Student: An arginine stands out among the small side chains on one helix of our target, an SDR family oxidoreductase from Pigmentiphaga. How does the 80-residue minibinder meet it?

The target sequence is: MLLQDKTAIVYGADVAAKAGRIDVSLNAASIRGDLQGTPLLDMAMADFMAPVETGVRANFLTMRGAARHMVRQGHGVILALSATSAGLSGRDRVYHRTGGFAVACTAIEAMARTFAGELGRHGVRVVCLRSDALPETWPPEAEAELREIRDYMNAGTALGRLPRIAEVADAAAFAASDRAGAMTGAIVNLTCGSIMDAD

The starting binder is: SKKRVVVNLFFDDDDGVDDFKEKNPELKLIDEYENDDGYDVYLFEYTTDDNTFQVLVIVDDDFPSSPIQPDLLAHLMEDS

Here is the predicted structure of the unmutated complex.
Amino acid sequence: MLLQDKTAIVYGADVAAKAGRIDVSLNAASIRGDLQGTPLLDMAMADFMAPVETGVRANFLTMRGAARHMVRQGHGVILALSATSAGLSGRDRVYHRTGGFAVACTAIEAMARTFAGELGRHGVRVVCLRSDALPETWPPEAEAELREIRDYMNAGTALGRLPRIAEVADAAAFAASDRAGAMTGAIVNLTCGSIMDAD
Amino acid sequence: SKKRVVVNLFFDDDDGVDDFKEKNPELKLIDEYENDDGYDVYLFEYTTDDNTFQVLVIVDDDFPSSPIQPDLLAHLMEDS
């Protein structure tokens, strides 16, 4: 039995990175969407920053970890998740005040663009998938409490509904595939048109 | 050849990991370690005809659990 000197000896570097090959990396980190709803004038600094700190840290660490290996390989695809960036929209003012969540999502999208710009010469693509609220994740026992908010959100989309998890998964699979070979630095809009792409 | 797909999932404690293991018996835990950034990681693997999914479950109270993570993973693996 080896002596127990340090945890680092037992738990080495990322095993996926040590496998010598990574073709696709997906980060599904939480951005603390549960910390929405408080008016900014009443929001504690810690609650404002929590989605920013956790979302930015998680995404940087996983993107950088994957990138280090994919650059050595000369190929790979990094996928990130974000959600609707909020501005002064009808959805934010009444039922869904975004707090720091929108800031975190914007930062994740900017990070994906920055990584895409630096990594493109190494054959590495970086794509961010922008969803909206996903009703499939909502607790069923809160249906009455959520009905008005759901109707409000649905009315704010061009398709009259919010996206499904399967639709996000299908877009992720496509973005990771060789059929999407020209797609890098993109923020793929999966919001059902709650937000429209700008020029 | 098979693609190697790495999926990063996050939980704020080991209870979340235990629940994840119970709900995903097809995933084989193949390693448990501390990564270069000092986070505890559970490495799971699932292989299909076309892909090898390596699911890295990262645990630290810096990272709140997300309810989307298990469902998104399940949908990705269905096409495999």

Tutor: That is target R57, which forms a salt bridge with binder D62. Nearby, the binder's first strand pairs with the target strand around V24 and L26, and its second helix lies against target I165 and A169. Every structure and binding effect we discuss is computed rather than measured.

Student: What does K3R/D37P do?

Tutor: Binder K3, in the first strand, touches target D23 and forms a salt bridge with target D178, while loop residue D37 grazes target L61. The pair is predicted to be neutral, so the start remains the running best. The arginine keeps those contacts and adds target S177 and the A176 backbone, without evident benefit. The proline has no stable partner.

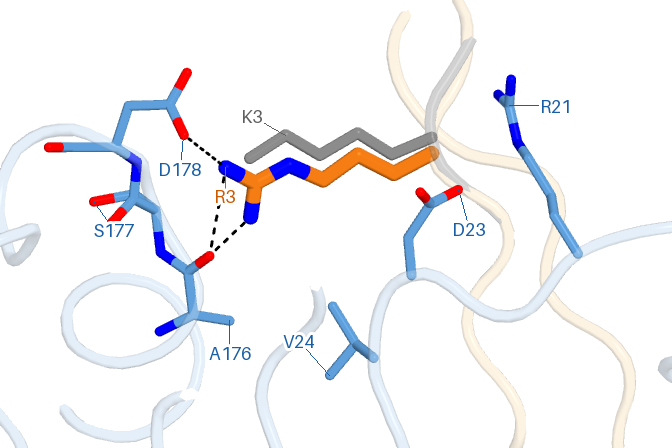
K3R near target D23, A176, S177 and D178, with the old side chain gray, the new one orange and target residues blue. Here and below, any dashes link polar atoms that lie close in one sampled model; the text follows the consensus of the predictions, so the two can differ.

Student: What about R4I/P64I?

Tutor: Binder R4 lies against target A19 in the paired strand, and loop residue P64 touches target R32 and T54. Predicted affinity rises, and both substitutions are kept. Binder I4 preserves the backbone pairing and rests on target R21, while I64 meets target R32 and D34. Either may supply useful nonpolar packing, but their effects cannot be separated.

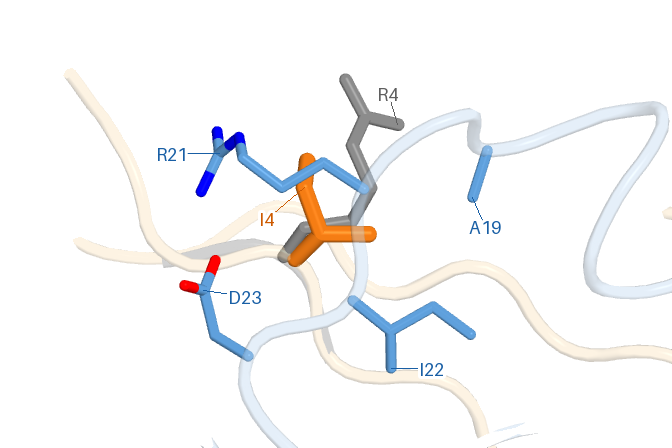
R4I beside target A19, R21 and D23.

Student: How does S66Q fare?

Tutor: This binder loop serine only brushes target S30. Predicted affinity holds steady, and the serine stays. Position 66 gains a backbone hydrogen bond with target S30, which apparently adds little.

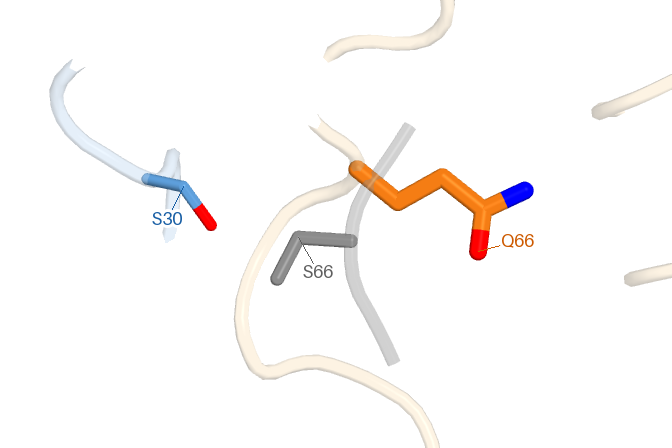
S66Q beside target S30.

Student: And D61E/Q69L?

Tutor: Binder D61, in a loop, has no lasting target contact, and Q69, in the second helix, rests on target A28. The candidate underperforms in silico and is dropped. The glutamate remains unengaged and the leucine still meets A28, but the binder shifts and its N8 loses backbone pairing with that residue. The disturbed pairing may explain the cost.

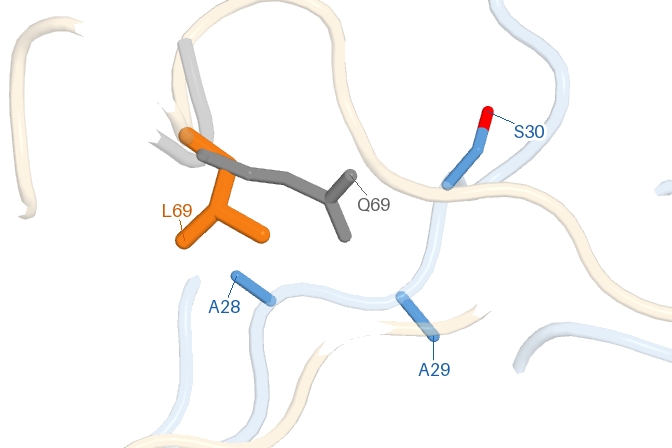
Q69L near target A28, A29 and S30.

Student: What happens with N8H/D13N?

Tutor: Binder N8, in the first strand, pairs with the backbone of target L26 and A28 and touches T62. Binder loop residue D13 has no steady partner. Predicted affinity rises sharply, making this the running best. The histidine retains those contacts and adds target V15 and N27. Binder L56 also reaches target V15, and binder D60 hydrogen-bonds to target Y11. The ring plausibly fills space better, though D13N, still out of contact, could contribute.

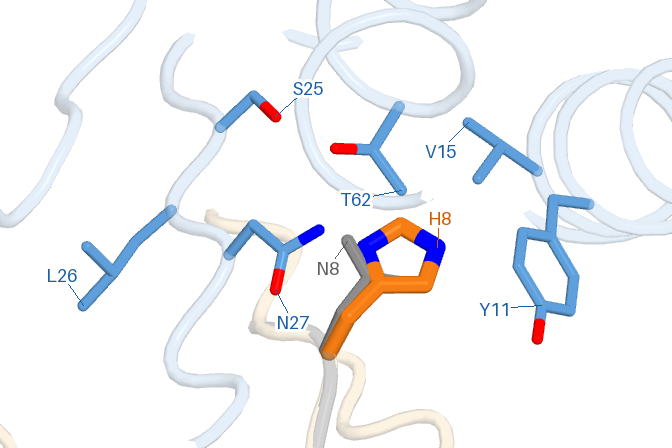
N8H among target V15, L26, N27 and T62.

Student: What does V7T do next door?

Tutor: Binder V7 sits against target L26. The substitution is predicted to be strongly deleterious, so valine stays. Threonine still touches that leucine, but binder H8 loses target N27 and binder D60 loses target Y11. A hydroxyl replacing a methyl may be poorly accommodated beside a nonpolar side chain.

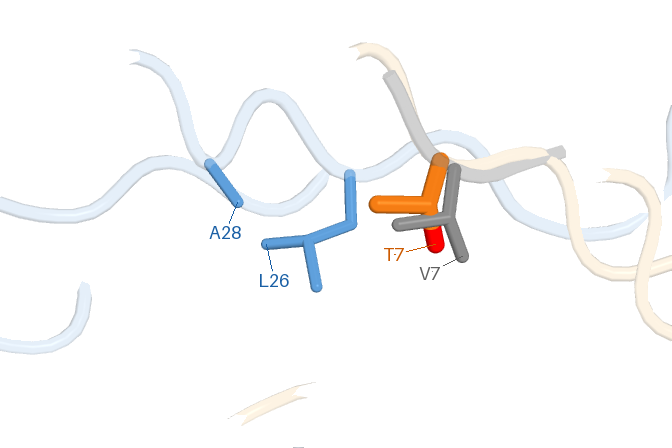
V7T beside target L26 and A28.

Student: How about I64Y/S66V?

Tutor: In the running best, I64 contacts target S30, R32 and D34, and binder S66 skims S30. This candidate is far inferior by the score and is set aside. Tyrosine keeps the same partners and valine settles against target S30, while binder D60 loses its hydrogen bond to target Y11. The added bulk might strain the loop, but the local contacts offer no clear explanation.

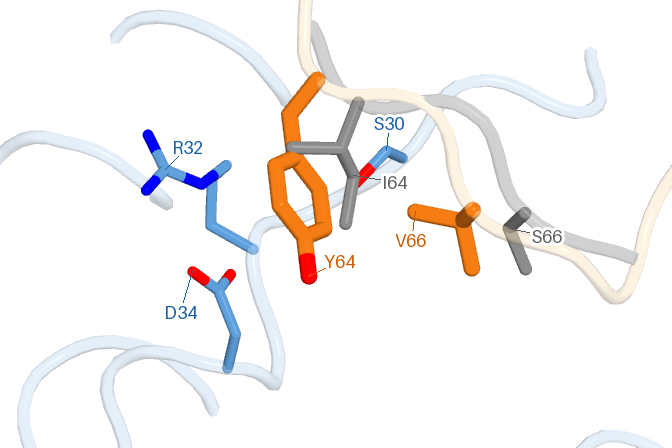
I64Y/S66V near target S30, R32 and D34.

Student: And F63I, in the same loop?

Tutor: Binder F63 nestles against target A29, T54 and A58. Predicted affinity falls steeply, and phenylalanine is retained. Isoleucine only grazes target Y11 and S30, suggesting that a shorter, branched side chain cannot reach the surface the ring covers.

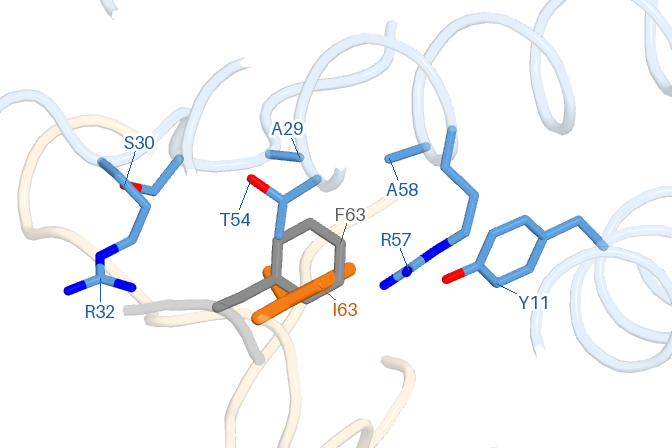
F63I among target Y11, A29, S30, T54 and A58.

Student: What comes of D37E/H75E?

Tutor: Binder D37 now touches target K6 and V10 and hydrogen-bonds to the T7 backbone. Binder H75, in the second helix, lies on target A166 and A169. The candidate is level by the score and is not adopted. E37 keeps only target K6, while E75 holds its partners and adds target I165. Both positions seem tolerant, unless their effects cancel.

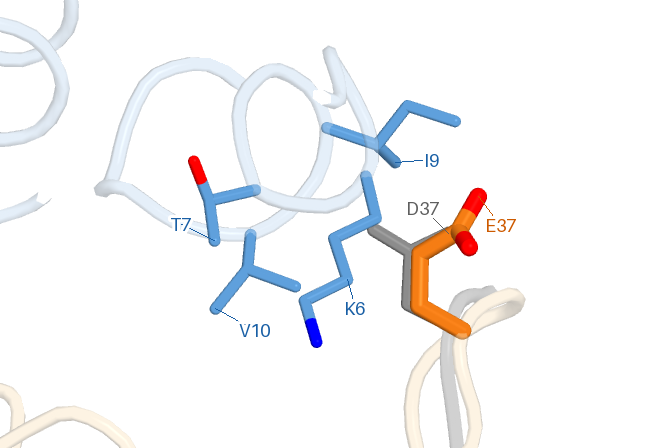
D37E near target K6, T7 and V10.

Student: What does F63Q give?

Tutor: It removes the binder ring from target A29, T54 and A58, and is predicted to destabilize the complex greatly, so it is discarded. Glutamine hydrogen-bonds to the target T54 backbone, apparently a poor exchange for broad nonpolar contact.

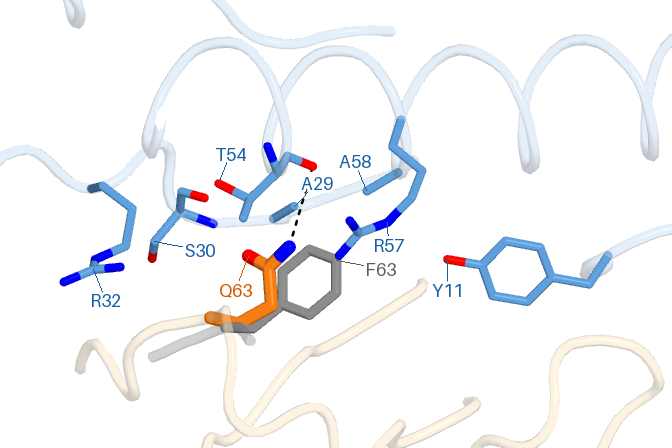
F63Q among target A29, T54 and A58.

Student: And I4A/F63K?

Tutor: Binder I4 rests on target R21 and pairs with D23 and V24, while binder F63 covers the patch just described. The candidate underperforms badly in silico and is rejected. No reliable bound arrangement emerges, so new contacts cannot be described. Losing the ring is a plausible cause, but trimming I4 may matter too.

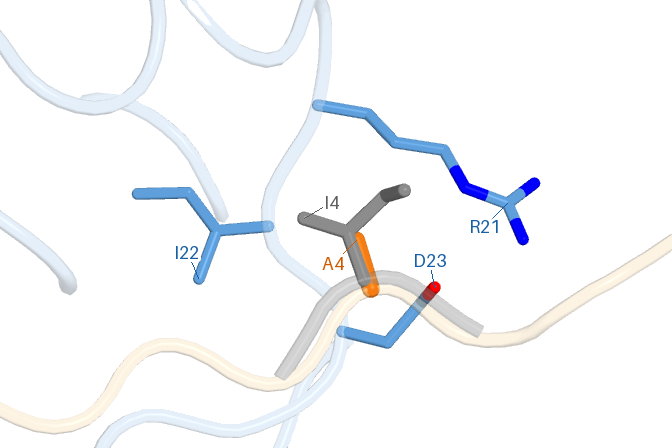
I4A beside target R21, I22 and D23.

Student: How does D62I turn out?

Tutor: Binder D62 is the loop residue bridging to target R57. Predicted affinity falls a long way, so aspartate stays. Isoleucine trades the salt bridge for contact with target T7 and a backbone hydrogen bond with T54, and binder H8, Y33 and N35 lose packing. A branched, nonpolar residue may fit this loop poorly.

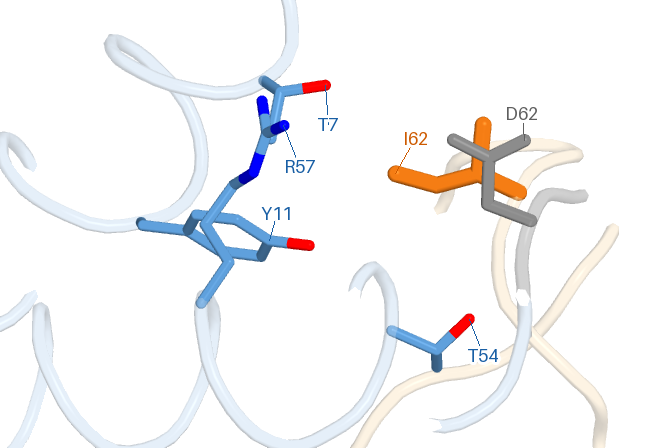
D62I near target T7, T54 and R57.

Student: What about I68F?

Tutor: Binder I68, in the second helix, touches target L134 and T137. The substitution is predicted to stabilize the complex and joins the running best. Phenylalanine contacts target L81, L134 and I165, so the larger ring probably fills this hydrophobic patch more fully. Binder D60 also gains a salt bridge with target R57, while binder V7 loses its contact with target L26.

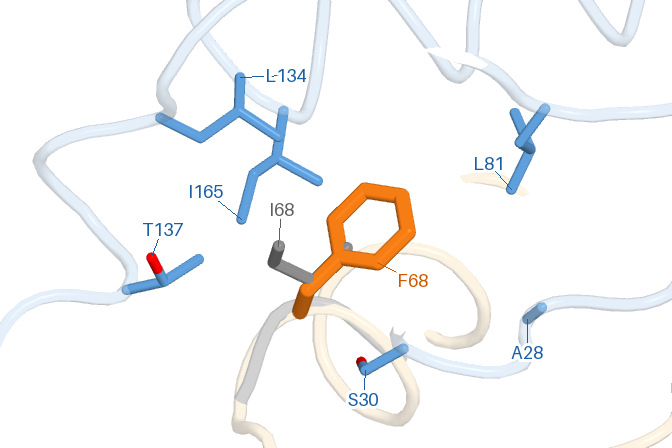
I68F among target L81, L134, T137 and I165.

Student: What is the effect of D31L?

Tutor: Binder D31, in the second strand, forms a salt bridge with target K18. The change is predicted to be neutral and is left out. Leucine makes no persistent contact, which suggests the bridge is worth little, as is common where water competes for charges.

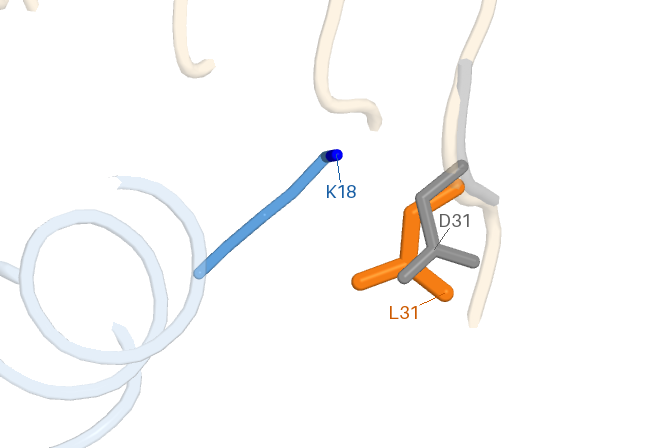
D31L beside target K18.

Student: And H75E by itself?

Tutor: Binder H75 now lies against target I165, A166 and A169. The candidate matches the running best in silico, and histidine stays. Glutamate still touches both alanines, so the ring appears dispensable here.

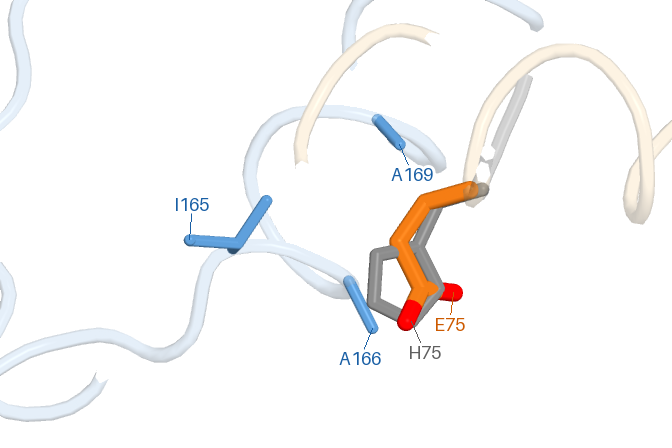
H75E near target I165, A166 and A169.

Student: What happens with L9F/L72P?

Tutor: Binder L9, in the first strand, lightly touches target A28, and L72, in the second helix, sits on target I165, V168 and A169. The pair is predicted to be highly deleterious and is not kept. Phenylalanine presses against A28, but proline scarcely reaches I165. The binder shifts, losing the salt bridges made by its K3 and D62. Proline probably both removes packing and distorts the helix, although its effect is not isolated.

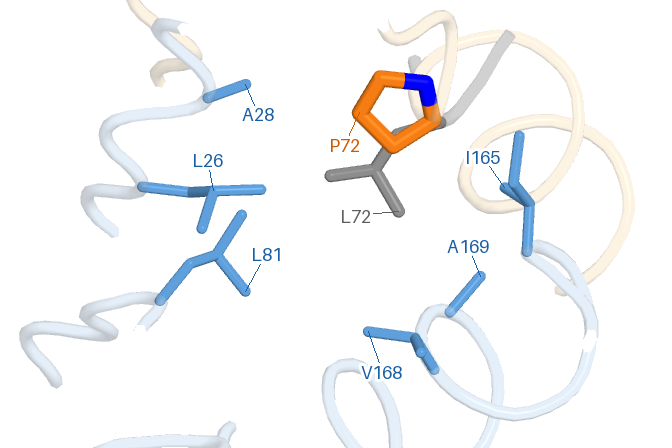
L72P near target I165, V168 and A169.

Student: How does D36E do?

Tutor: Binder loop residue D36 has no regular partner on the target. Predicted affinity is essentially unchanged, and the running best stands. Glutamate finds no partner either, which is probably why the extra length matters so little.

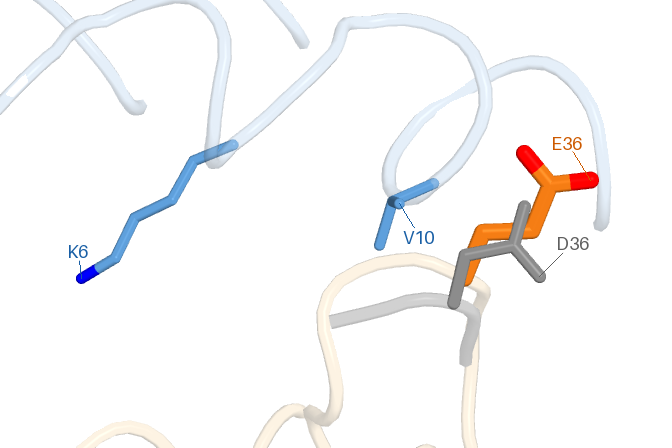
D36E with target K6 and V10.

Student: And D37E/D62R?

Tutor: Binder D37 has no stable contact at this stage, and D62 bridges to target R57. The candidate roughly ties by the score and is not carried forward. Glutamate brushes target T7 and V10, while arginine puts a positive charge near target R57, and binder D60 loses its bridge too. The contacts do not explain this tolerance. It suggests that the predicted cost of D62I reflects shape or lost polarity more than lost negative charge, though the surrounding designs differ.

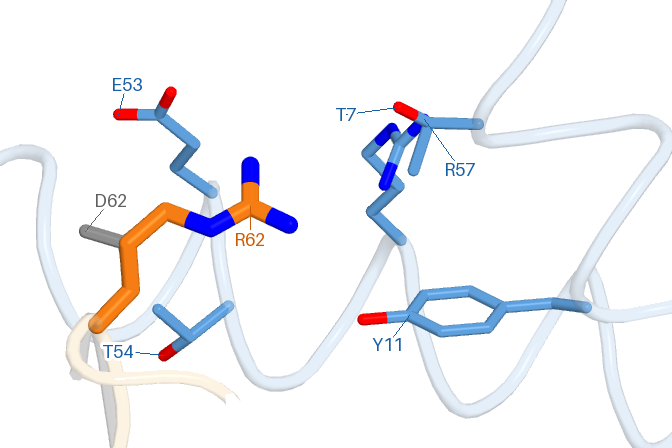
D62R near target E53, T54 and R57.

Student: Which design comes out best overall?

Tutor: The one carrying R4I/N8H/D13N/P64I/I68F. It is far superior to the start by the score, and its interface is predicted with confidence.

Its sequence is: SKKIVVVHLFFDNDDGVDDFKEKNPELKLIDEYENDDGYDVYLFEYTTDDNTFQVLVIVDDDFISSPFQPDLLAHLMEDS

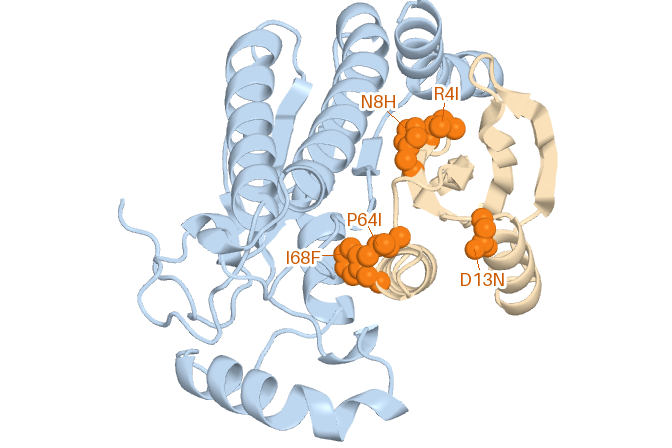
The whole final complex, with the target pale blue, the binder pale orange and side chains that differ from the start as orange spheres.

Student: So what does this target want from a binder?

Tutor: The predictions favor a binder strand whose positions 4, 6 and 8 pair with the target backbone between D23 and A28, with valine at 7. They also favor histidine at 8 and isoleucines at 4 and 64, though each arrives as part of a pair. Beyond the strand, they favor fitted hydrophobic side chains: phenylalanine at 63 against target A29, T54 and A58, phenylalanine at 68 against target L81, L134 and I165, and probably leucine at 72 in an unbroken helix. Binder position 62 appears to accept either charge, but not isoleucine.

The changes to avoid are threonine at 7 and loss of the ring at 63, along with the pairs I64Y/S66V, D61E/Q69L and L9F/L72P. The substitutions at binder positions 3, 31, 36, 37 and 75 barely move predicted affinity, so packing around the paired strand looks more rewarding than adjusting peripheral charges.